The target is a zinc-dependent phospholipase C family protein from a Candidatus Woesearchaeota archaeon.

Target sequence: MKYLFLLIILLITPSAYAWKFETHQNIIETIYINLPQENQQSLNLTKLKEGSIIPDKDFKDNKKHHYPYSLTEAQKWLNNDTDLSINLGIASHYITDSFVAPHNIKKESYNLHSMFENQVKSYYPMVNCNNQTFTLIDLSKGVKNSKDWYVWLKTKDKKIPEKEVDEGAQFLFSIILNKLSATCKNLQAEVKEIPYFTANKIIFSFIVLSIGLYFLKN

Starting nanobody, numbered sequentially along the chain: QVQLVESGGGSVQAGGSLRLSCAASGYIDSILAMAWFRQAPGKGDERVAVIVVKSGGTNYADSVKGRFTISQDNAKNTVYLQMNSLKPEDTALYYCASRAPKPGGHSKWNWGQGTQVTVSS

Here is the predicted structure of the unmutated complex.
Amino acid sequence: MKYLFLLIILLITPSAYAWKFETHQNIIETIYINLPQENQQSLNLTKLKEGSIIPDKDFKDNKKHHYPYSLTEAQKWLNNDTDLSINLGIASHYITDSFVAPHNIKKESYNLHSMFENQVKSYYPMVNCNNQTFTLIDLSKGVKNSKDWYVWLKTKDKKIPEKEVDEGAQFLFSIILNKLSATCKNLQAEVKEIPYFTANKIIFSFIVLSIGLYFLKN
Amino acid sequence: QVQLVESGGGSVQAGGSLRLSCAASGYIDSILAMAWFRQAPGKGDERVAVIVVKSGGTNYADSVKGRFTISQDNAKNTVYLQMNSLKPEDTALYYCASRAPKPGGHSKWNWGQGTQVTVSS
Repeated sequence: MKYLFLLIILLITPSAYAWKFETHQNIIETIYINLPQENQQSLNLTKLKEGSIIPDKDFKDNKKHHYPYSLTEAQKWLNNDTDLSINLGIASHYITDSFVAPHNIKKESYNLHSMFENQVKSYYPMVNCNNQTFTLIDLSKGVKNSKDWYVWLKTKDKKIPEKEVDEGAQFLFSIILNKLSATCKNLQAEVKEIPYFTANKIIFSFIVLSIGLYFLKN
Repeated sequence: QVQLVESGGGSVQAGGSLRLSCAASGYIDSILAMAWFRQAPGKGDERVAVIVVKSGGTNYADSVKGRFTISQDNAKNTVYLQMNSLKPEDTALYYCASRAPKPGGHSKWNWGQGTQVTVSS
């Protein structure tokens, strides 16, 4: 009973160089909805999302969430085909955490670290079919130095962590397509967004285009 | 709920082996992960080994990697910890734990009572 007290404290200690649970889940959800239909049918989204938080929730192996250790962990879980959806989720965590810029370098306050990660807590990344294919060995290409962190400290620009999430998600999408031997379909990014915000943006875009076309005619 | 009963603890000389068992009963169908933790005198809890029940995949603390093996027998709803090459610093109370997903929140580990392991030099 006395050590349950210490365990509770440890369980609520935030990660130093990791995306939040919600960010990991949003990434793997984005990948899922952009997969071909046959691959969506063979996978389980609930299991993918649960797997994507296991390294933070169950393993607590934060030292292994960044390159080069993340390569070994991601490969291990990608190569486990038993109940594949859980394992793809687990692998996705190690892959996308490798794209997080190092932060907590000069003893910056915890609130700044949390703010950086919180800017992408509700963010759904962009992924596309592209002409670049990656293998897991290419994970080292995602390694960040502290440059993004120092620029962010000056600007607080959410586009900085959003770009890191987008880069990780795009890399992950390539890895998962290859794992599944799947053909990428160029689905529109708007399909994956929250419907009521997406609907408003689409309507606004048509209004702006219509206004622009009107002024061009007149 | 889930009930967890540990067994297999005891005393052994350094270099020896022990096998811990954890039998799970009750509402077990939703268990996502099973784990072994240990508590040594004067130290906090250490996560020793985790198994993802559905996939069979495992994760180990660095202090035990290569010496300890977590495994499962799903037919018996039992998780094992095979402990080889035991050292005096492995002396601890070993706890079995389980975790199921919780919609919209963070689930907690559900704990067993613990089993004592003592390694003498």

Every structure and change in binding described here comes from computer prediction, with nothing measured at the bench.

What happens if the starting nanobody takes N59D and G105L? Its Asn59, in CDR2, lies against the target's Phe59 and hydrogen-bonds to Asp61, while its Gly105, in CDR3, makes a backbone hydrogen bond to the target's Lys57. Predicted binding is sharply reduced, and no reliable pose emerges. An aspartate beside the target's Asp61 may be repelled, or leucine may distort the loop. The starting design remains the reference for comparison.

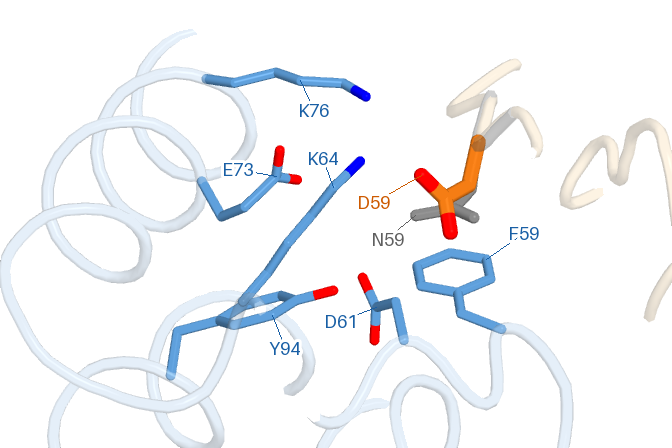
N59D is shown near the target's Phe59 and Asp61, with the old side chain gray, the new one orange and target residues blue. Dashes in these pictures mark polar contacts in a single prediction; the discussion ignores those that don't recur across predictions.

Could histidine replace the same asparagine, in a candidate with G57N and N59H? The binder's Gly57, also in CDR2, only grazes the target's Trp77 and Asn80. This pair ranks far worse and cannot be placed with confidence. Histidine may fit poorly between the target's Phe59 and Asp61, but the loss of glycine could equally be responsible.

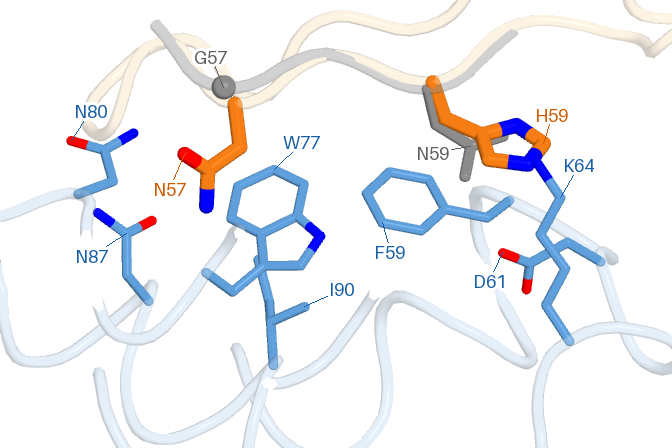
N59H and G57N are shown with the target's Phe59, Asp61, Trp77 and Asn80.

What does W109Y do in CDR3, where the binder's Trp109 rests against the target's Asp58? Predicted binding is improved. Tyr109 hydrogen-bonds to Asp58, although the binder's Arg47 loses its contacts with that residue and Arg99 stops packing against it. A hydroxyl probably suits the carboxylate better than simple contact with a large ring does. This candidate becomes the reference.

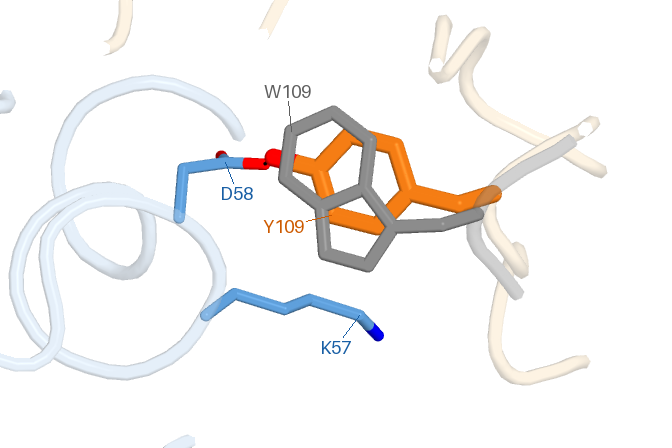
W109Y is shown beside the target's Lys57 and Asp58.

How do V50A and Y109F fare on this new reference? The binder's Val50, in CDR2, sits against the target's Asp58 and Phe59, and Tyr109 holds the hydrogen bond just described. Together the mutations are predicted to impair binding severely. Ala50 reaches only Phe59, and Phe109 leans on the target's Lys57 with no bond to Asp58. The binder's Leu32 and Ser55 also lose contacts, while others form nearby. Removing both packing and a hydrogen bond around Asp58 is a plausible cause.

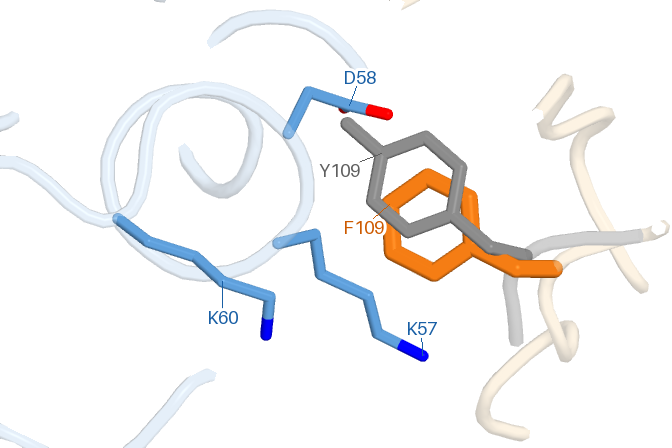
Y109F is shown with the target's Lys57, Asp58 and Lys60.

Would a positive charge serve near Asp58, with S107T and Y109R? The binder's Ser107, in CDR3, just brushes the target's Lys57, and Tyr109 bonds to Asp58. The candidate ranks worse. Thr107 packs against Lys57, but Arg109 forms no salt bridge with Asp58. It bonds to the backbone of Lys57 and comes close to the target's Lys60, another positive charge. That repulsion and the missing tyrosine bond may outweigh the added packing.

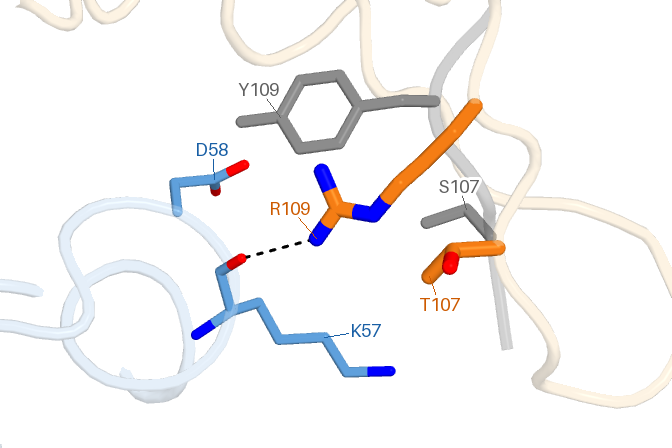
Y109R and S107T are shown by the target's Lys57 and Asp58.

What about L32Y with Y109T? The binder's Leu32, in CDR1, makes a hydrophobic contact with the target's Ile54, and Tyr109 again gives up its place at Asp58. Predicted binding is greatly reduced, leaving no dependable pose. Threonine has a hydroxyl but is probably too short to stand in for tyrosine, and a ring at position 32 may crowd the target's helix. Their effects cannot be separated.

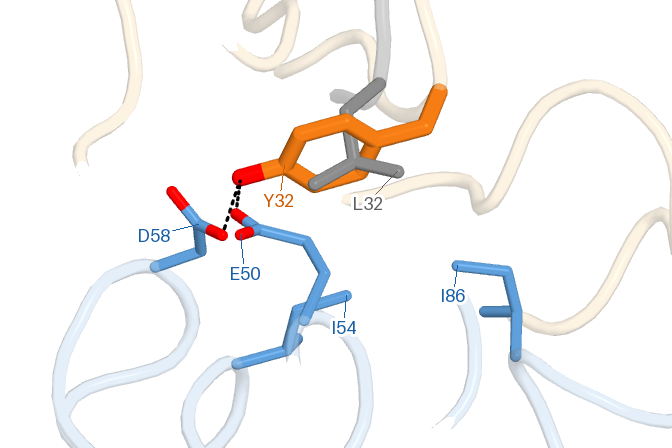
L32Y is shown near the target's Glu50, Ile54, Asp58 and Ile86.

Is charge all that matters at the binder's position 99, so that R99K can serve? Arg99, in CDR3, forms a salt bridge with the target's Asp58 and lies against Lys57 despite their like charges. This single mutation ranks far worse, with no trustworthy pose. Since lysine is also positive, arginine's reach and its flat guanidinium group, which can donate several hydrogen bonds, seem to matter.

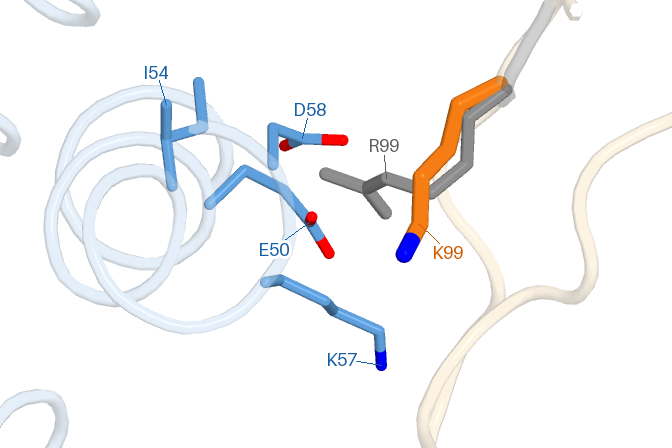
R99K is shown among the target's Glu50, Ile54, Lys57 and Asp58.

What comes of slightly larger hydrophobic side chains, through A33V and V52I? The binder's Ala33, in CDR1, hardly reaches the target's Asp58, while Val52, in CDR2, nestles against Phe59 and Trp77. Predicted binding is essentially unchanged. Val33 now packs against Asp58, Ile52 adds the target's Ile54 to its partners, and the binder's Leu32 meets Glu50. There appears to be room for the extra carbon atoms but little net reward, and neither mutation is kept.

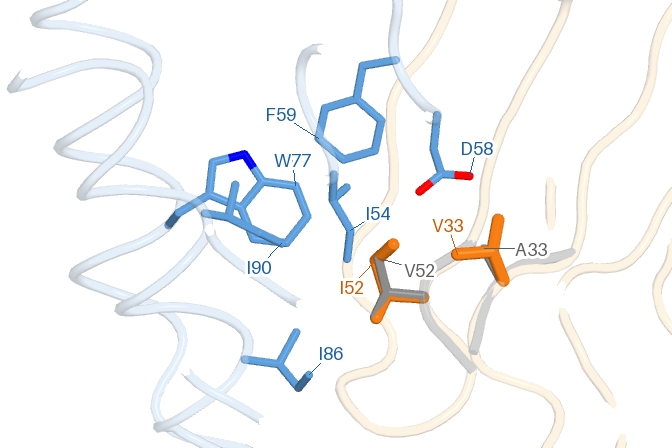
V52I and A33V are shown with the target's Ile54, Asp58, Phe59 and Trp77.

How does CDR3 respond to P101L and H106Y? The binder's Pro101 touches the target's Glu50, and His106 touches Phe21. The candidate ranks about level with the reference. Leu101 spreads across the target's Thr46, Lys47 and Glu50, and Tyr106 keeps Phe21 while hydrogen-bonding to Glu22. The binder's Arg99 gains a salt bridge to Glu50, which Leu32 also contacts. These additions do not explain the flat result, and the reference stays.

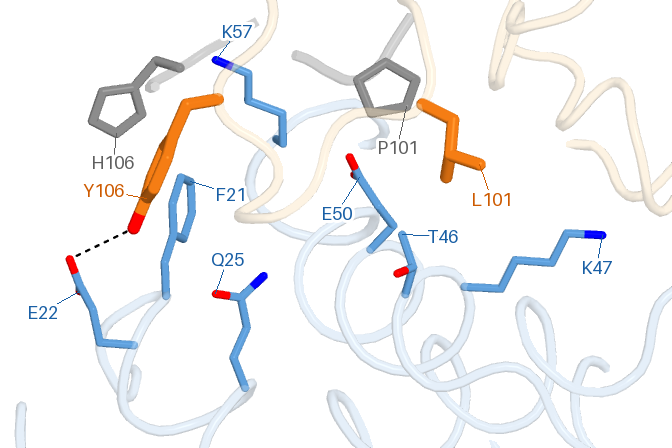
H106Y and P101L are shown near the target's Phe21, Glu22, Thr46, Lys47 and Glu50.

What if one loop gains a proline and another loses one, with S55P and P101N? The binder's Ser55, in CDR2, hydrogen-bonds to the target's Asn87 and makes a backbone hydrogen bond with Asn80, while Pro101 rests on Glu50. The pair is predicted to impair binding heavily, and its placement is uncertain. Proline has neither a hydroxyl nor a backbone NH, so it could disrupt the serine's bonds, though Asn101 may contribute too.

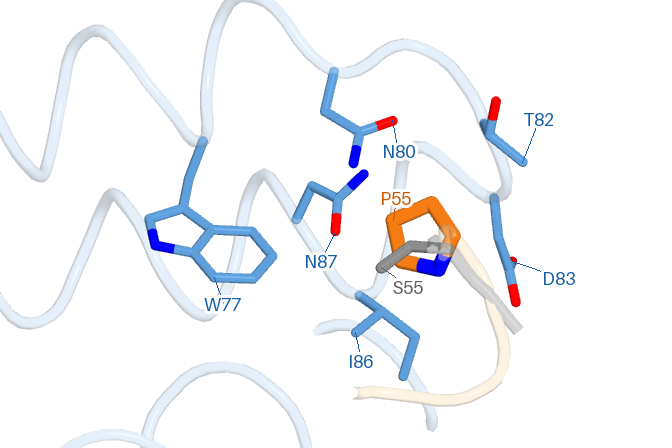
S55P is shown beside the target's Asn80, Asp83 and Asn87.

What does G57E do alone, given how lightly the binder's Gly57 touches the target's Trp77 and Asn80? Predicted binding is drastically reduced, and no convincing pose is found. Such faint contacts do not account for the loss. The CDR2 turn may need a backbone shape that favors glycine, or there may be no space for a side chain.

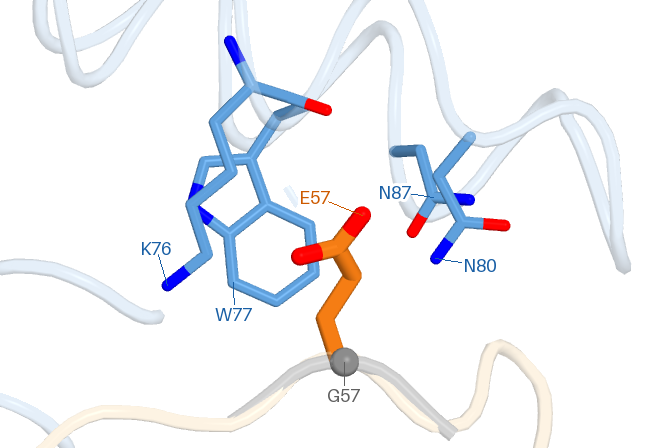
G57E is shown near the target's Lys76, Trp77, Asn80 and Asn87.

Might R99L work, trading the binder's salt bridge to Asp58 for a neutral side chain that cannot repel the target's Lys57? It ranks worse. The nanobody adopts a different pose, with Leu99 against the target's Ile33. The change of pose suggests that arginine helps fix the original orientation, a role worth more than relief from the neighboring charge.

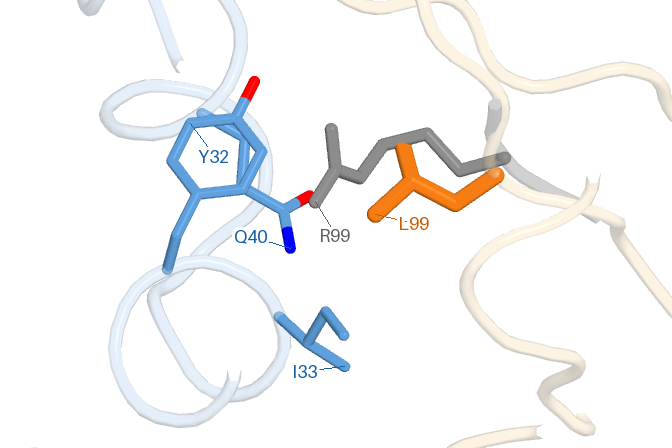
R99L is shown with the target's Tyr32, Ile33 and Gln40.

What follows when R99H and Y109F are combined? In the reference, both binder residues make polar bonds to the target's Asp58, and Arg99 also contacts Lys57. Predicted binding is much reduced, with no credible pose. Histidine is shorter than arginine and mostly neutral, and phenylalanine lacks the hydroxyl, so Asp58 probably loses both partners.

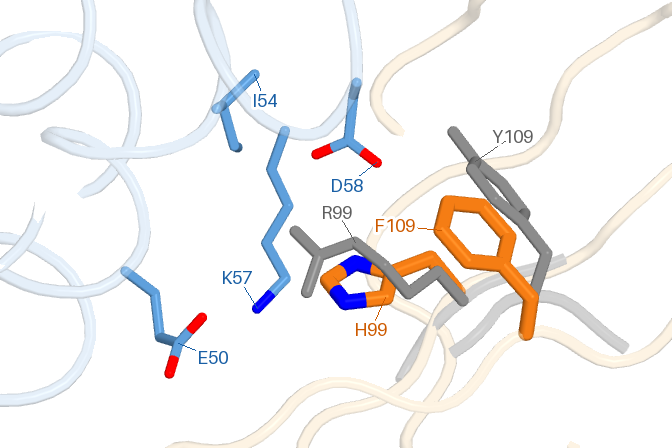
R99H and Y109F are shown around the target's Glu50, Ile54, Lys57 and Asp58.

Where do V52P and H106K lead? Both binder positions face aromatic rings on the target, with Val52 against Phe59 and Trp77 and His106 against Phe21. The candidate ranks far below the reference, and its pose is unresolved. Proline may bend CDR2 away from its hydrophobic patch, and lysine may be a poor neighbor for Phe21, but neither is tested alone.

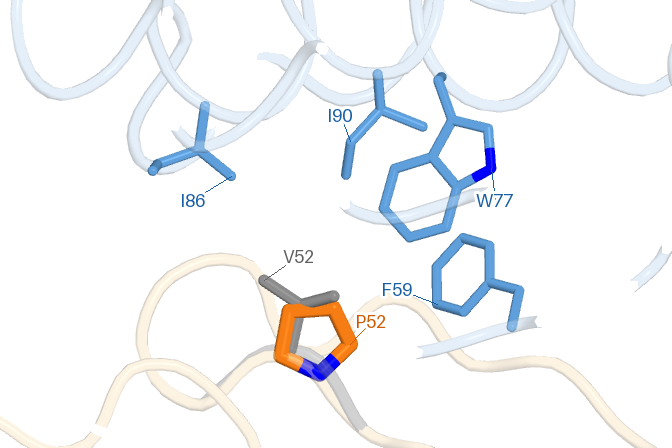
V52P is shown by the target's Phe59, Trp77, Ile86 and Ile90.

How much does the binder's Val52 contribute, if V52G removes the side chain that meets the target's Phe59 and Trp77? This mutation is predicted to impair binding greatly, and no firm pose results. Glycine would leave the patch uncovered and loosen the backbone. Alongside the tolerated isoleucine, this points to a need for a branched hydrophobic residue.

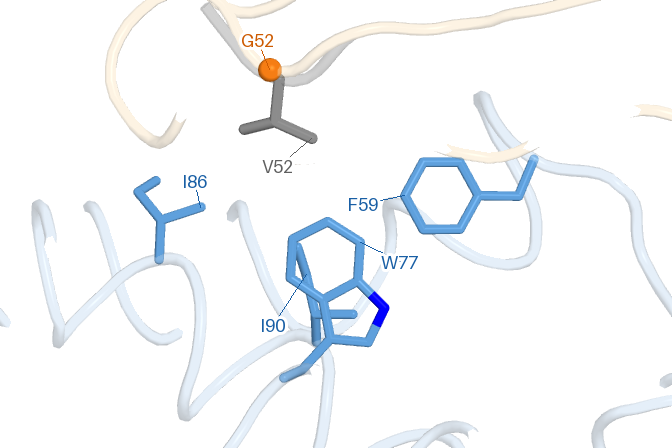
V52G is shown facing the target's Phe59, Trp77, Ile86 and Ile90.

Does a small, neutral side chain fit where the binder's Gly57 skims the target's Trp77 and Asn80, as in G57S? It ranks far worse, again without a reliable pose. Serine and glutamate each fail alone, as does asparagine in a pair, so charge is unlikely to be the explanation. Glycine's backbone freedom or minimal size fits all of these results.

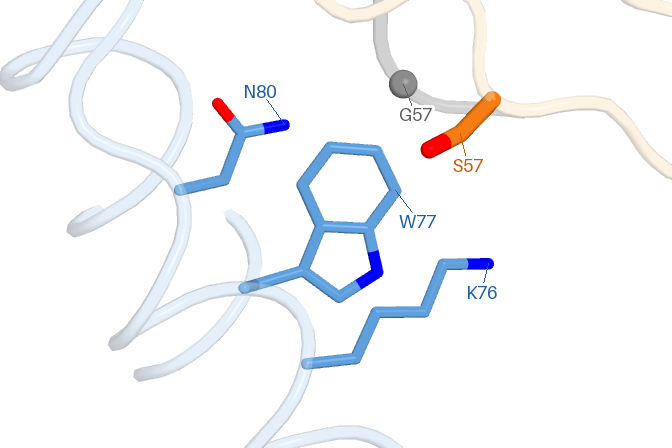
G57S is shown next to the target's Lys76, Trp77 and Asn80.

What changes when L32M gives the binder a more flexible side chain in place of the leucine on the target's Ile54? Predicted binding stays about the same. The pose shifts, and Met32 lies against the target's Glu50 and Ile86. Among other changes, the binder's Arg99 gains a salt bridge to Glu50, but Ser55 loses its bond to Asn87 and Lys54 approaches the target's like-charged Lys47. Gains and losses seem to cancel, and leucine is retained.

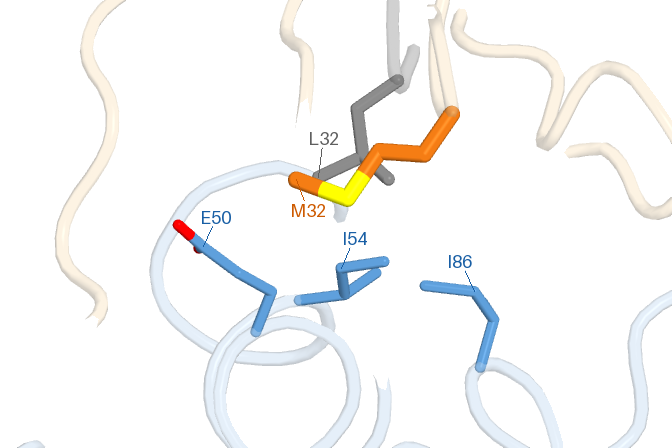
L32M is shown among the target's Glu50, Ile54 and Ile86.

What is the effect of K54S together with P101L? The binder's Lys54, in CDR2, lies against the target's Asp83 without forming a salt bridge, and Pro101 touches Glu50. The pair is predicted to improve binding. Ser54 hydrogen-bonds to Asp83, and Leu101 covers the target's Lys47 and Glu50. The binder's Leu32 and Val52 both reach Ile86, and Arg99 adds a salt bridge to Glu50. A short hydroxyl side chain may let CDR2 settle closer. P101L brought no net gain alongside H106Y, which hints at a role for serine, but K54S is never tested alone. Both mutations are kept.

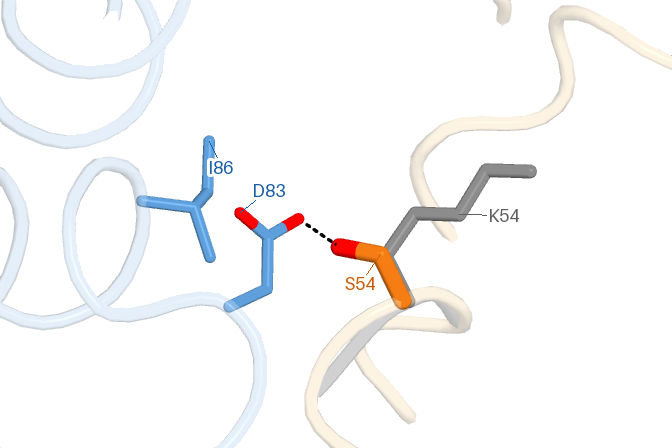
K54S is shown beside the target's Asp83 and Ile86.

The best design overall therefore carries K54S, P101L and W109Y. It ranks far better than the starting nanobody, and its interface is predicted with confidence.

Final sequence: QVQLVESGGGSVQAGGSLRLSCAASGYIDSILAMAWFRQAPGKGDERVAVIVVSSGGTNYADSVKGRFTISQDNAKNTVYLQMNSLKPEDTALYYCASRALKPGGHSKYNWGQGTQVTVSS

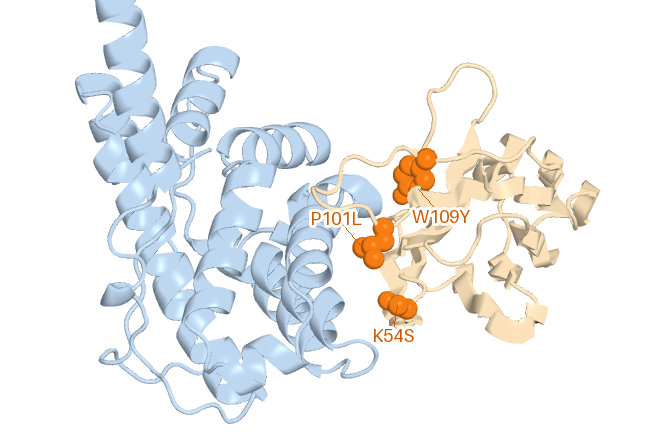
The whole final complex is shown with the target pale blue, the binder pale orange and the mutated side chains as orange spheres.

So what does this target want from a binder? The predictions favor precise partners for its acidic residues: arginine at binder position 99 to bridge Glu50 and Asp58, and tyrosine at 109 to hydrogen-bond to Asp58. Serine at 54, facing Asp83, is favored in combination with leucine at 101, over Lys47 and Glu50.

They also favor medium-sized hydrophobic side chains over the target's Ile54, Phe59, Trp77 and Ile86, supplied by the binder's Leu32, Val50 and Val52, with methionine tolerated at 32 and isoleucine at 52. Binder position 57 is best left as glycine. The binder's Ser55 and Asn59, which bond to the target's Asn87 and Asp61 respectively, also look worth keeping, although they were changed only in pairs.

The changes to avoid, on these predictions, are replacing the binder's Arg99 even with lysine, adding a side chain at 57, and stripping the one at 52. Losing the tyrosine at 109 or putting proline at 52 or 55 also looks risky. Extra contacts alone do not reliably improve predicted binding.